# Mutations in a nanobody designed against ribosomal protein uL22

The target is large ribosomal subunit protein uL22 from Xylella fastidiosa.

Target sequence: MEATAILRGARISPQKARLVAAQVRGLSAESAVNILRFSSKKAACLIKKVVESAIANAENNHGSNIDALKINTIIVDEGRMLKRFMARAKGRSSRIVKRSSHITVVVGPAK

Starting nanobody, numbered sequentially along the chain: QVQLQESGGGLVQPGGSLRLSCAASGFTLRGNVVSWVRQAPGEGREWVSSIDARRGSTYYDDSVKGRFTIARDNVKNTLYLLMDSLKSDDTAVYYCTTAIRRSSTGRYEEVWGQGTQVTVSS

Modelled complex:
């Protein structure tokens, strides 16, 4: 009775996203959303949306109650890099790499 | 109607201690996940600690772990944050807050207190 949500191509580095994911891995769905809601970090906002989507999928697909759900799995994979150029004061440019992430959340009853 | 009110803030020296209180009315602390959040001048809000009384769990941000303790008094329906070993980086307005999820829509309704100022200065 697990339900999954995925956010592909989130504009956040995998390292930053994994730090926040670790905060909520294994928590009850209710506690995870509350912790993420009150953070100003961009990664928390993105992960909260994915967690909320997974909860909604569990409710819609299985009739699950949020009180019984936990964050069983949260995985952050590297997404595509977005390469940018930025002009420098000396008339030179440098390459700036923007990392992205794929965030997967699986919710379900505790085993 | 749901209300939260913080108190107990003040000026302390580094290494000092404070106890913040948050009185809840219109709901019980026992039935909700309730949190402390802080905001330093010119910065975003930072989650500090949460208590999930239904599941018997407490949670802390790494920056305060070992120094801060979240606790509750169900008789007074009051949330506490015991702050020890205070540092200048802890200077902020501290809010207690909760979010209640509507099961029919999956949306959250936030309730915030007015905040209490904590200043740690040398």
């Amino acid at each position: 009775m697990e339900a999954t949500a995925i956010l592909r191509g989130a504009r956040i580095s995998p390292q930053k996203a994994r730090l926040v994911a670790a905060q909520v891995r294994g928590l009850s769905a209710e506690s995870a959303v509350n912790i993420l809601r009150f953070s100003s970090k961009k990664a928390a906002c993105l992960i909260k949306k994915v967690v909320e989507s997974a909860i909604a999928n569990a409710e819609n697909n299985h009739g699950s109650n949020i009180d019984a759900l936990k964050i069983n799995t949260i995985i952050v994979d590297e997404g595509r890099m977005l390469k940018r150029f930025m002009a420098r004061a000396k008339g030179r440019s440098s390459r700036i790499v923007k990392r992205s992430s794929h965030i997967t959340v699986v919710v379900g009853p505790a085993k | 109607q749901v209300q939260l009110q913080e108190s107990g803030g003040g000026l302390v020296q580094p290494g000092g201690s404070l106890r913040l209180s948050c009185a809840a009315s219109g709901f019980t602390l026992r039935g909700n996940v309730v949190s402390w959040v802080r905001q330093a001048p010119g910065e975003g809000r930072e989650w500090v600690s949460s208590i999930d009384a239904r599941r018997g769990s407490t949670y802390y941000d790494d920056s305060v772990k070992g120094r801060f303790t979240i606790a509750r008094d169900n008789v007074k329906n009051t949330l506490y944050l015991l702050m020890d070993s205070l540092k200048s980086d802890d200077t902020a307005v501290y809010y207690c807050t909760t979010a209640i999820r509507r099961s029919s829509t999956g949306r959250y309704e936030e309730v915030w207190g007015q905040g209490t100022q904590v200043t740690v200065s040398s």

All structures and binding outcomes here are predictions from modeled interfaces, not measurements.

## Design 1: A99W, R101H

In the binder's CDR3, Ala99 contacts target Asn34 and Arg37, while Arg101 pairs with target Glu59 and touches Ile66. Mutating both gives a large predicted loss against the start. No reliable pose emerges; tryptophan may be too bulky, though the two effects cannot be separated.

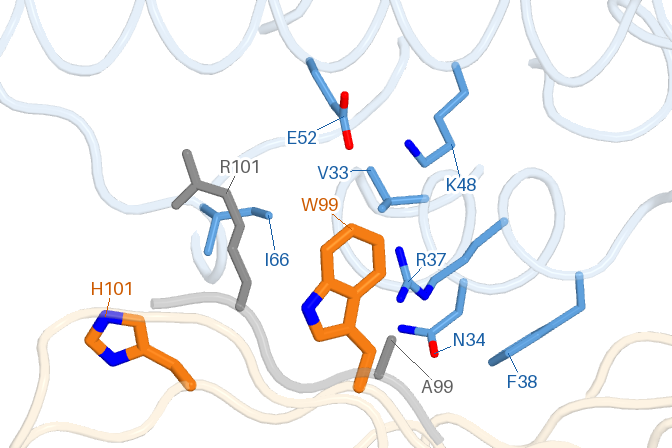
A99W and R101H near target Asn34, Arg37 and Ile66, with old side chains gray, new ones orange and target residues blue. Each close-up shows one of several predicted models, with close polar atoms joined by dashes; some don't hold up in repeat predictions, and the text doesn't count them.

## Design 2: V33K, D52I, S103R, E110D

Binder Val33 rests on target Glu30 and Asn34, Asp52 hydrogen-bonds to target Ser31, and Glu110 pairs with target Arg37; Ser103 has no stable partner. The design scores far below the start. Its placement is uncertain, so contacts cannot explain why.

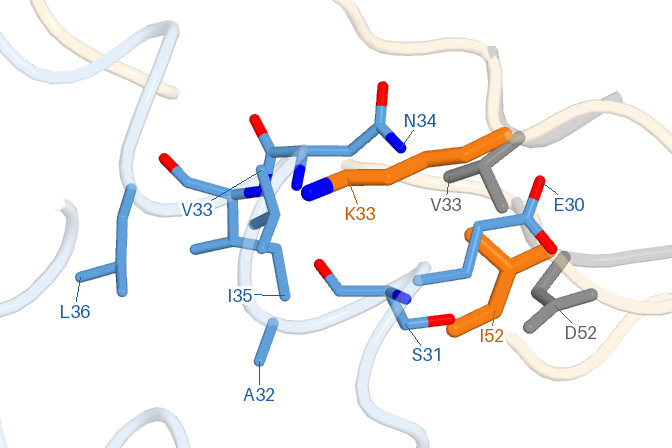
V33K and D52I overlaid on the earlier pose, near target Glu30, Ser31 and Asn34.

## Design 3: T97I, R101Y

Binder Thr97 lies against target Phe38, and Arg101 reaches target Glu59 and Ile66. Together the mutations are predicted to be neutral, and the start is retained. Ile97 still meets target Phe38 while Tyr101 disengages, suggesting that the salt bridge is not essential.

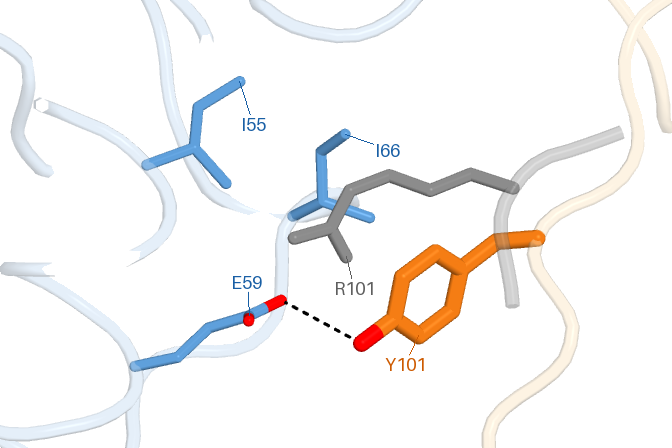
R101Y near target Ile55, Glu59 and Ile66.

## Design 4: G31N, T97G

Gly31 in CDR1 has no lasting contact, whereas Thr97 touches target Phe38. Predicted affinity increases, making this the best design so far. Asn31 only grazes target Glu30, as Gly97 does target Phe38, so new contacts hardly explain the gain.

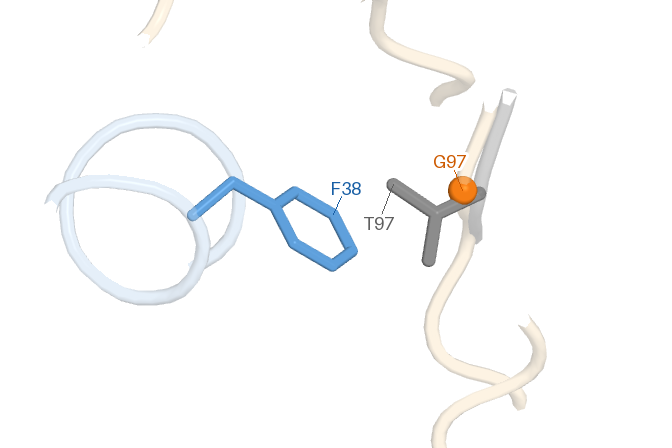
T97G beside target Phe38.

## Design 5: R55G, Y108F

Arg55 in CDR2 engages target Ser28, Glu30 and the Asp67 backbone; Tyr108 in CDR3 leans on target Arg37. The result is a predicted loss. Phe108 adds contact with target Val33, but Gly55 holds nothing and binder Arg54 loses its bridge to target Glu30. The missing polar contacts probably outweigh the added packing.

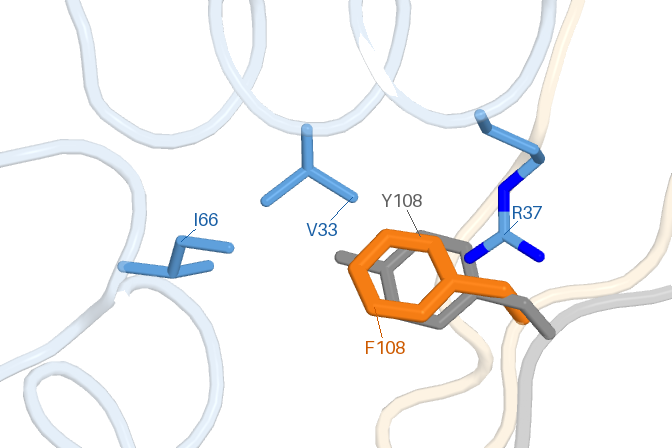
Y108F near target Val33, Arg37 and Ile66.

## Design 6: R101K, Y108W

Binder Arg101 pairs with target Glu59, and Tyr108 touches target Arg37. This design scores above design 4, and both mutations are carried forward. Lys101 loses the salt bridge, while Trp108 spans target Arg37 and Ile66, possibly burying more nonpolar surface.

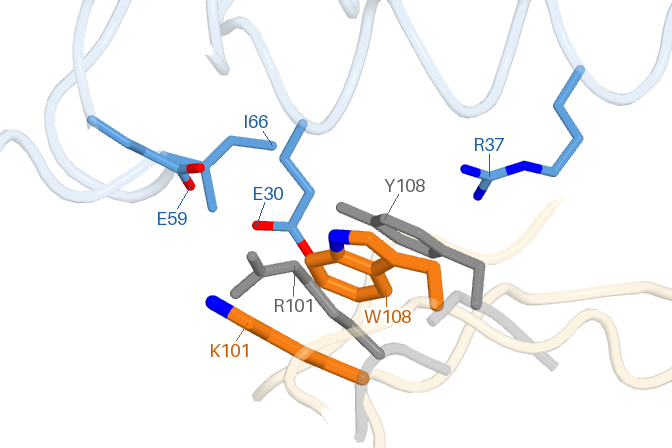
Y108W and R101K near target Arg37, Glu59 and Ile66.

## Design 7: T28D, R55D, T105S, W108Y

Binder Thr28 and Thr105 lack stable partners; Arg55 engages target Ser28, Glu30 and Asp67, and Trp108 covers target Arg37 and Ile66. Predicted affinity decreases sharply. Of the new residues, only Tyr108 keeps a contact, with target Arg37. Repulsion between Asp55 and the target's acidic patch may contribute.

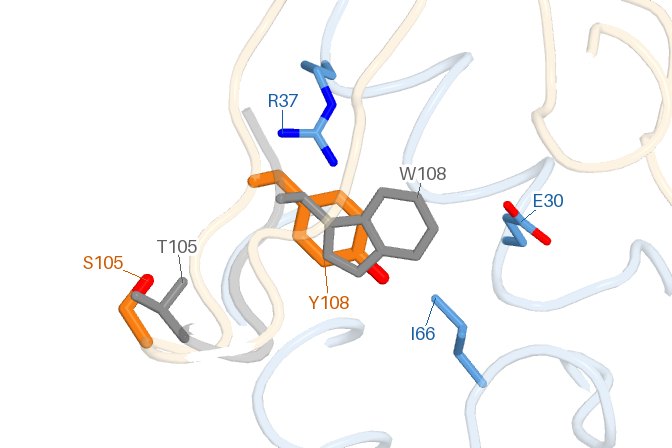
W108Y and T105S near target Glu30, Arg37 and Ile66.

## Design 8: R54N, A99T

Arg54 in CDR2 bridges to target Glu30 and Asp67, while Ala99 brushes target Asn34, Arg37 and Phe38. The pair is predicted to be strongly deleterious. Neutral Asn54 forfeits both salt bridges, and Thr99's faint contacts apparently offer no compensation.

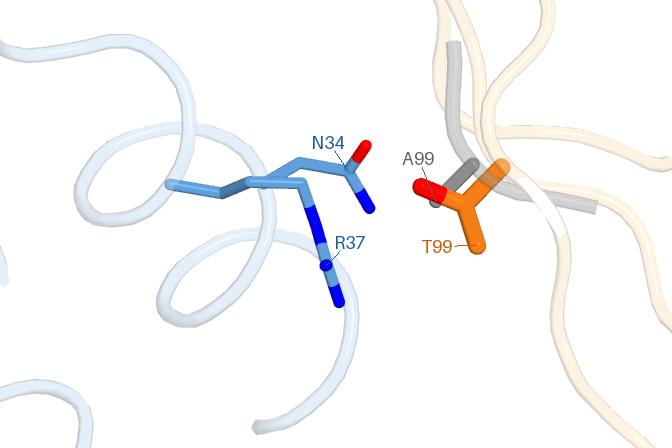
A99T beside target Asn34 and Arg37.

## Design 9: G97T

Binder Gly97, which skims target Phe38, reverts to threonine. The design scores far below design 6. Thr97 presses on that ring again, and framework Arg45 loses its backbone hydrogen bond to target Ser40. Glycine may leave room for the ring to settle, suggesting that T97G drove the gain in design 4.

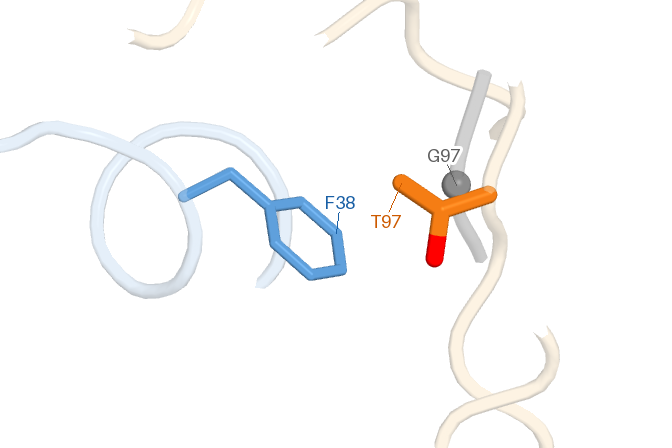
G97T beside target Phe38.

## Design 10: V33I, S50G, Y59D, T98R

Binder Val33 contacts target Glu30, Ser31 and Asn34, and Tyr59 covers target Leu27, Ser31 and Ile35. Ser50 grazes target Ile35, and Thr98 target Asn34 and Phe38. A large predicted loss follows. No dependable pose is found, although new charges beside hydrophobic target residues are a plausible cause.

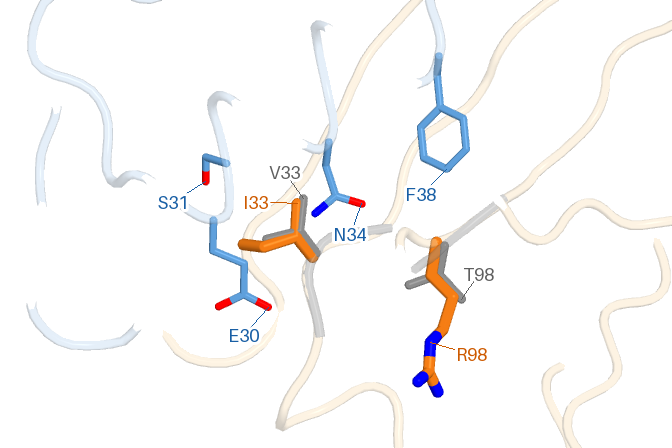
V33I and T98R overlaid on the earlier pose, near target Glu30, Asn34 and Phe38.

## Design 11: R54N

Binder Arg54, the partner of target Glu30 and Asp67, now changes alone. Predicted affinity decreases. Asn54 holds neither acid, supporting a need for a long, positive side chain. The larger loss in design 8 suggests that A99T carries its own cost.

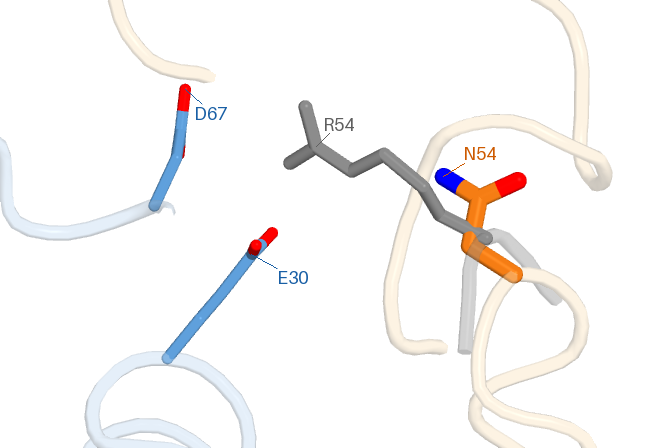
R54N near target Glu30 and Asp67.

## Design 12: D52K, T98R

Asp52 in CDR2 hydrogen-bonds to target Ser28 and Ser31; Thr98 lightly touches target Asn34 and Phe38. The combination scores far below the best design so far. The pose shifts, with Lys52 reaching target Gln23, Leu27 and Ile35, and Arg98 pairing with target Glu30. These contacts apparently cannot replace lost ones, including framework contacts with target Phe38 and Ser40.

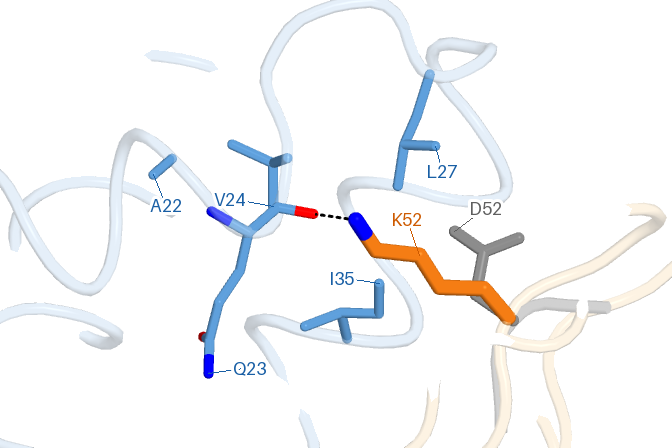
D52K near target Gln23, Leu27 and Ile35, with the old binder overlaid on the new pose.

## Design 13: R55K, A99D

Binder Arg55 holds target Ser28, Glu30 and Asp67, and Ala99 sits lightly against target Asn34, Arg37 and Phe38. The predicted loss is large. The nanobody docks differently, with Lys55 unengaged and Asp99 meeting target Arg18 and Arg25, suggesting that the original site suits this pair poorly.

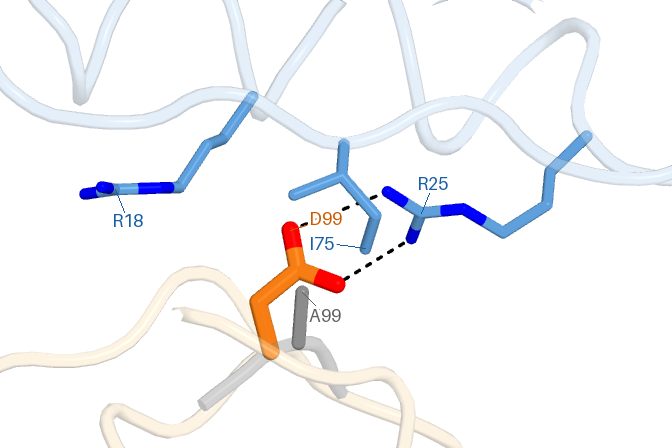
A99D near target Arg18 and Arg25, with the old binder overlaid on the new pose.

## Design 14: K101R

Binder Lys101, which has no stable partner, reverts to arginine. The mutation is predicted to be beneficial and is kept. Arg101 regains target Glu59 and touches Ile66, probably helped by its longer reach and broad guanidinium group. Only Y108W now separates this design from design 4, which credits tryptophan with the gain in design 6.

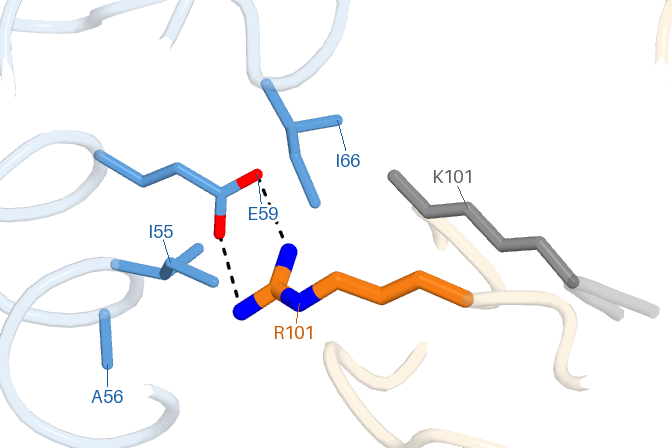
K101R near target Glu59 and Ile66.

## Design 15: N32A, Y59F

Asn32 in CDR1 grazes target Glu30, and Tyr59 in CDR2 covers target Leu27, Ser31 and Ile35. Predicted affinity is essentially unchanged, so neither mutation is kept. Ala32 and Phe59 preserve those contacts, suggesting that the removed polar groups contribute little.

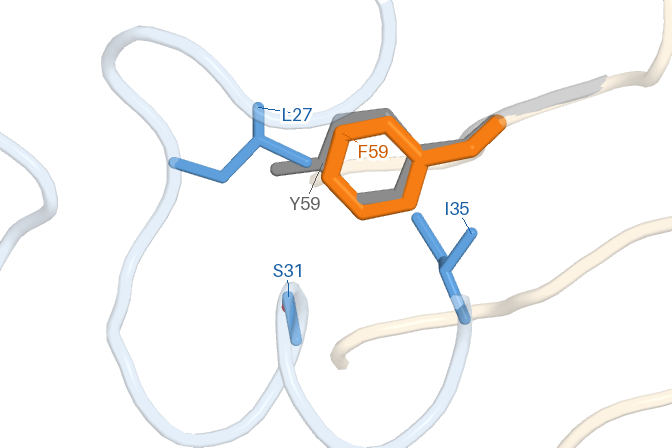
Y59F against target Leu27, Ser31 and Ile35.

## Design 16: S35P

Ser35 in CDR1 lies against target Phe38. Proline here is predicted to be strongly deleterious. It touches target Asn34 and Phe38, but binder Tyr59 loses its packing on target Ile35, and Arg54 on target Asp67. Rigid and lacking a backbone NH, proline may distort the supporting strand.

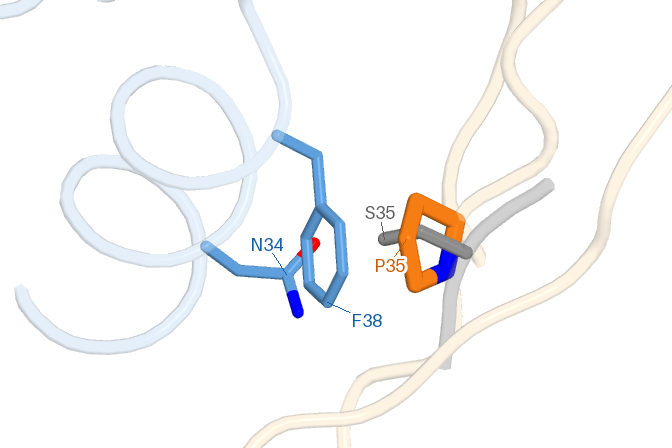
S35P beside target Asn34 and Phe38.

## Design 17: Y59F

Binder Tyr59, over target Leu27, Ser31 and Ile35, now changes alone. The design scores about level with design 14, which is retained. Phe59 makes the same contacts, so the ring appears sufficient without its hydroxyl.

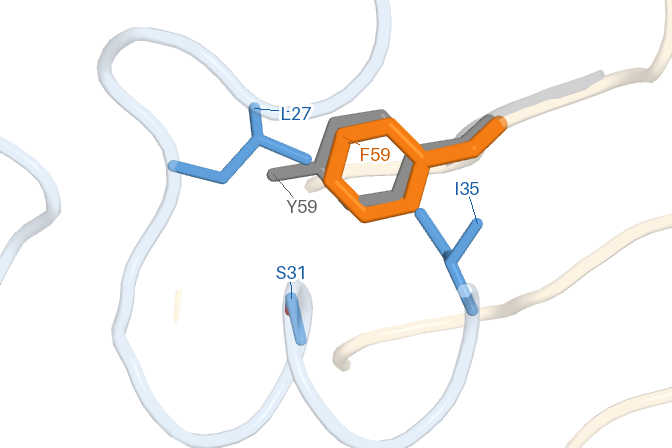
Y59F near target Leu27, Ser31 and Ile35.

## Design 18: Y59F, S103R, W108Y, E110P

Binder Tyr59 covers the same patch, and Ser103 is unengaged. Trp108 touches target Val33, Arg37, Glu52 and Ile66, while Glu110 pairs with target Arg37 and meets Phe38. The combination yields a predicted gain and becomes the best design so far.

Phe59 keeps its contacts, and Arg103 finds none. Tyr108 touches target Val33 and Glu52 and makes backbone hydrogen bonds with target Lys48 and Glu52. Pro110 rests on target Arg37 and Phe38 without the salt bridge, and binder Arg107 gains packing on target Glu52. CDR3 may sit more favorably, but no single mutation can be credited.

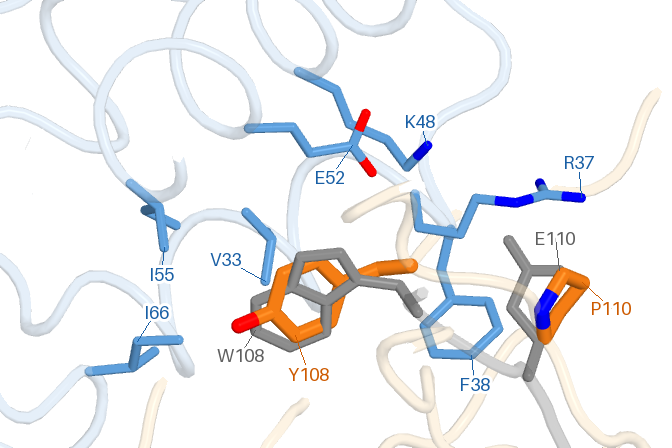
W108Y and E110P near target Arg37, Phe38, Lys48 and Glu52.

## Design 19: V33P, R55K, F59H, R107K

Binder Val33 and Arg55 both engage target Glu30, Phe59 covers target Leu27, Ser31 and Ile35, and Arg107 holds target Glu52 and the Lys49 backbone. Predicted affinity decreases steeply. Pro33 cannot donate valine's backbone hydrogen bond, Lys55 disengages, His59 retains only target Leu27, and Lys107 touches target Glu52 without a salt bridge. Several of these losses probably combine.

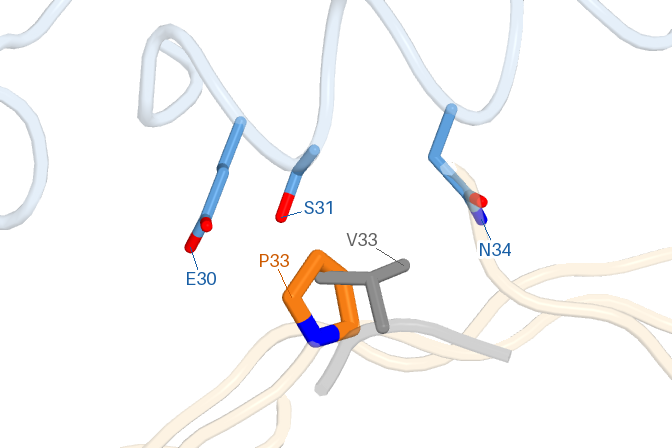
V33P near target Glu30, Ser31 and Asn34.

## Final design: G31N, Y59F, T97G, S103R, E110P

Design 18 is the best overall, with a confidently modeled interface and predicted affinity far above the start.

Final sequence: QVQLQESGGGLVQPGGSLRLSCAASGFTLRNNVVSWVRQAPGEGREWVSSIDARRGSTFYDDSVKGRFTIARDNVKNTLYLLMDSLKSDDTAVYYCGTAIRRRSTGRYEPVWGQGTQVTVSS

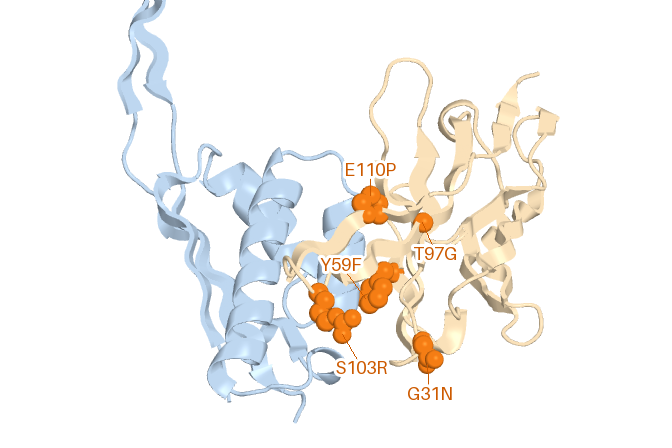
The final complex, with the target pale blue, the binder pale orange and side chains differing from the start as orange spheres.

The predictions favor arginines facing the target's acids. Single mutations support binder Arg54 near target Asp67 and Arg101 near target Glu59. Arg55 and Arg107, facing target Glu30 and Glu52, have support only from contacts and combined mutations. Lysine reproduces the salt bridges at none of binder positions 55, 101 and 107.

Around target Phe38, the models favor binder Ser35, Val37, Trp47 and Trp112, with glycine at 97 and a small residue at 99 nearby. Binder position 59 takes tyrosine or phenylalanine over target Leu27 and Ile35, while binder Val33 and Asp52 supply compact packing and hydrogen bonds around target Ser31. Binder position 108 suits an aromatic ring, with tryptophan favored in the earlier CDR3 and tyrosine accompanying Pro110 in the final one.

The predictions argue against threonine at binder position 97, proline at 35 and removing the CDR2 arginines. Less certainly, they disfavor bulk or charge at 99 and new charges at 33, 59 or 98, or a reversed one at 52.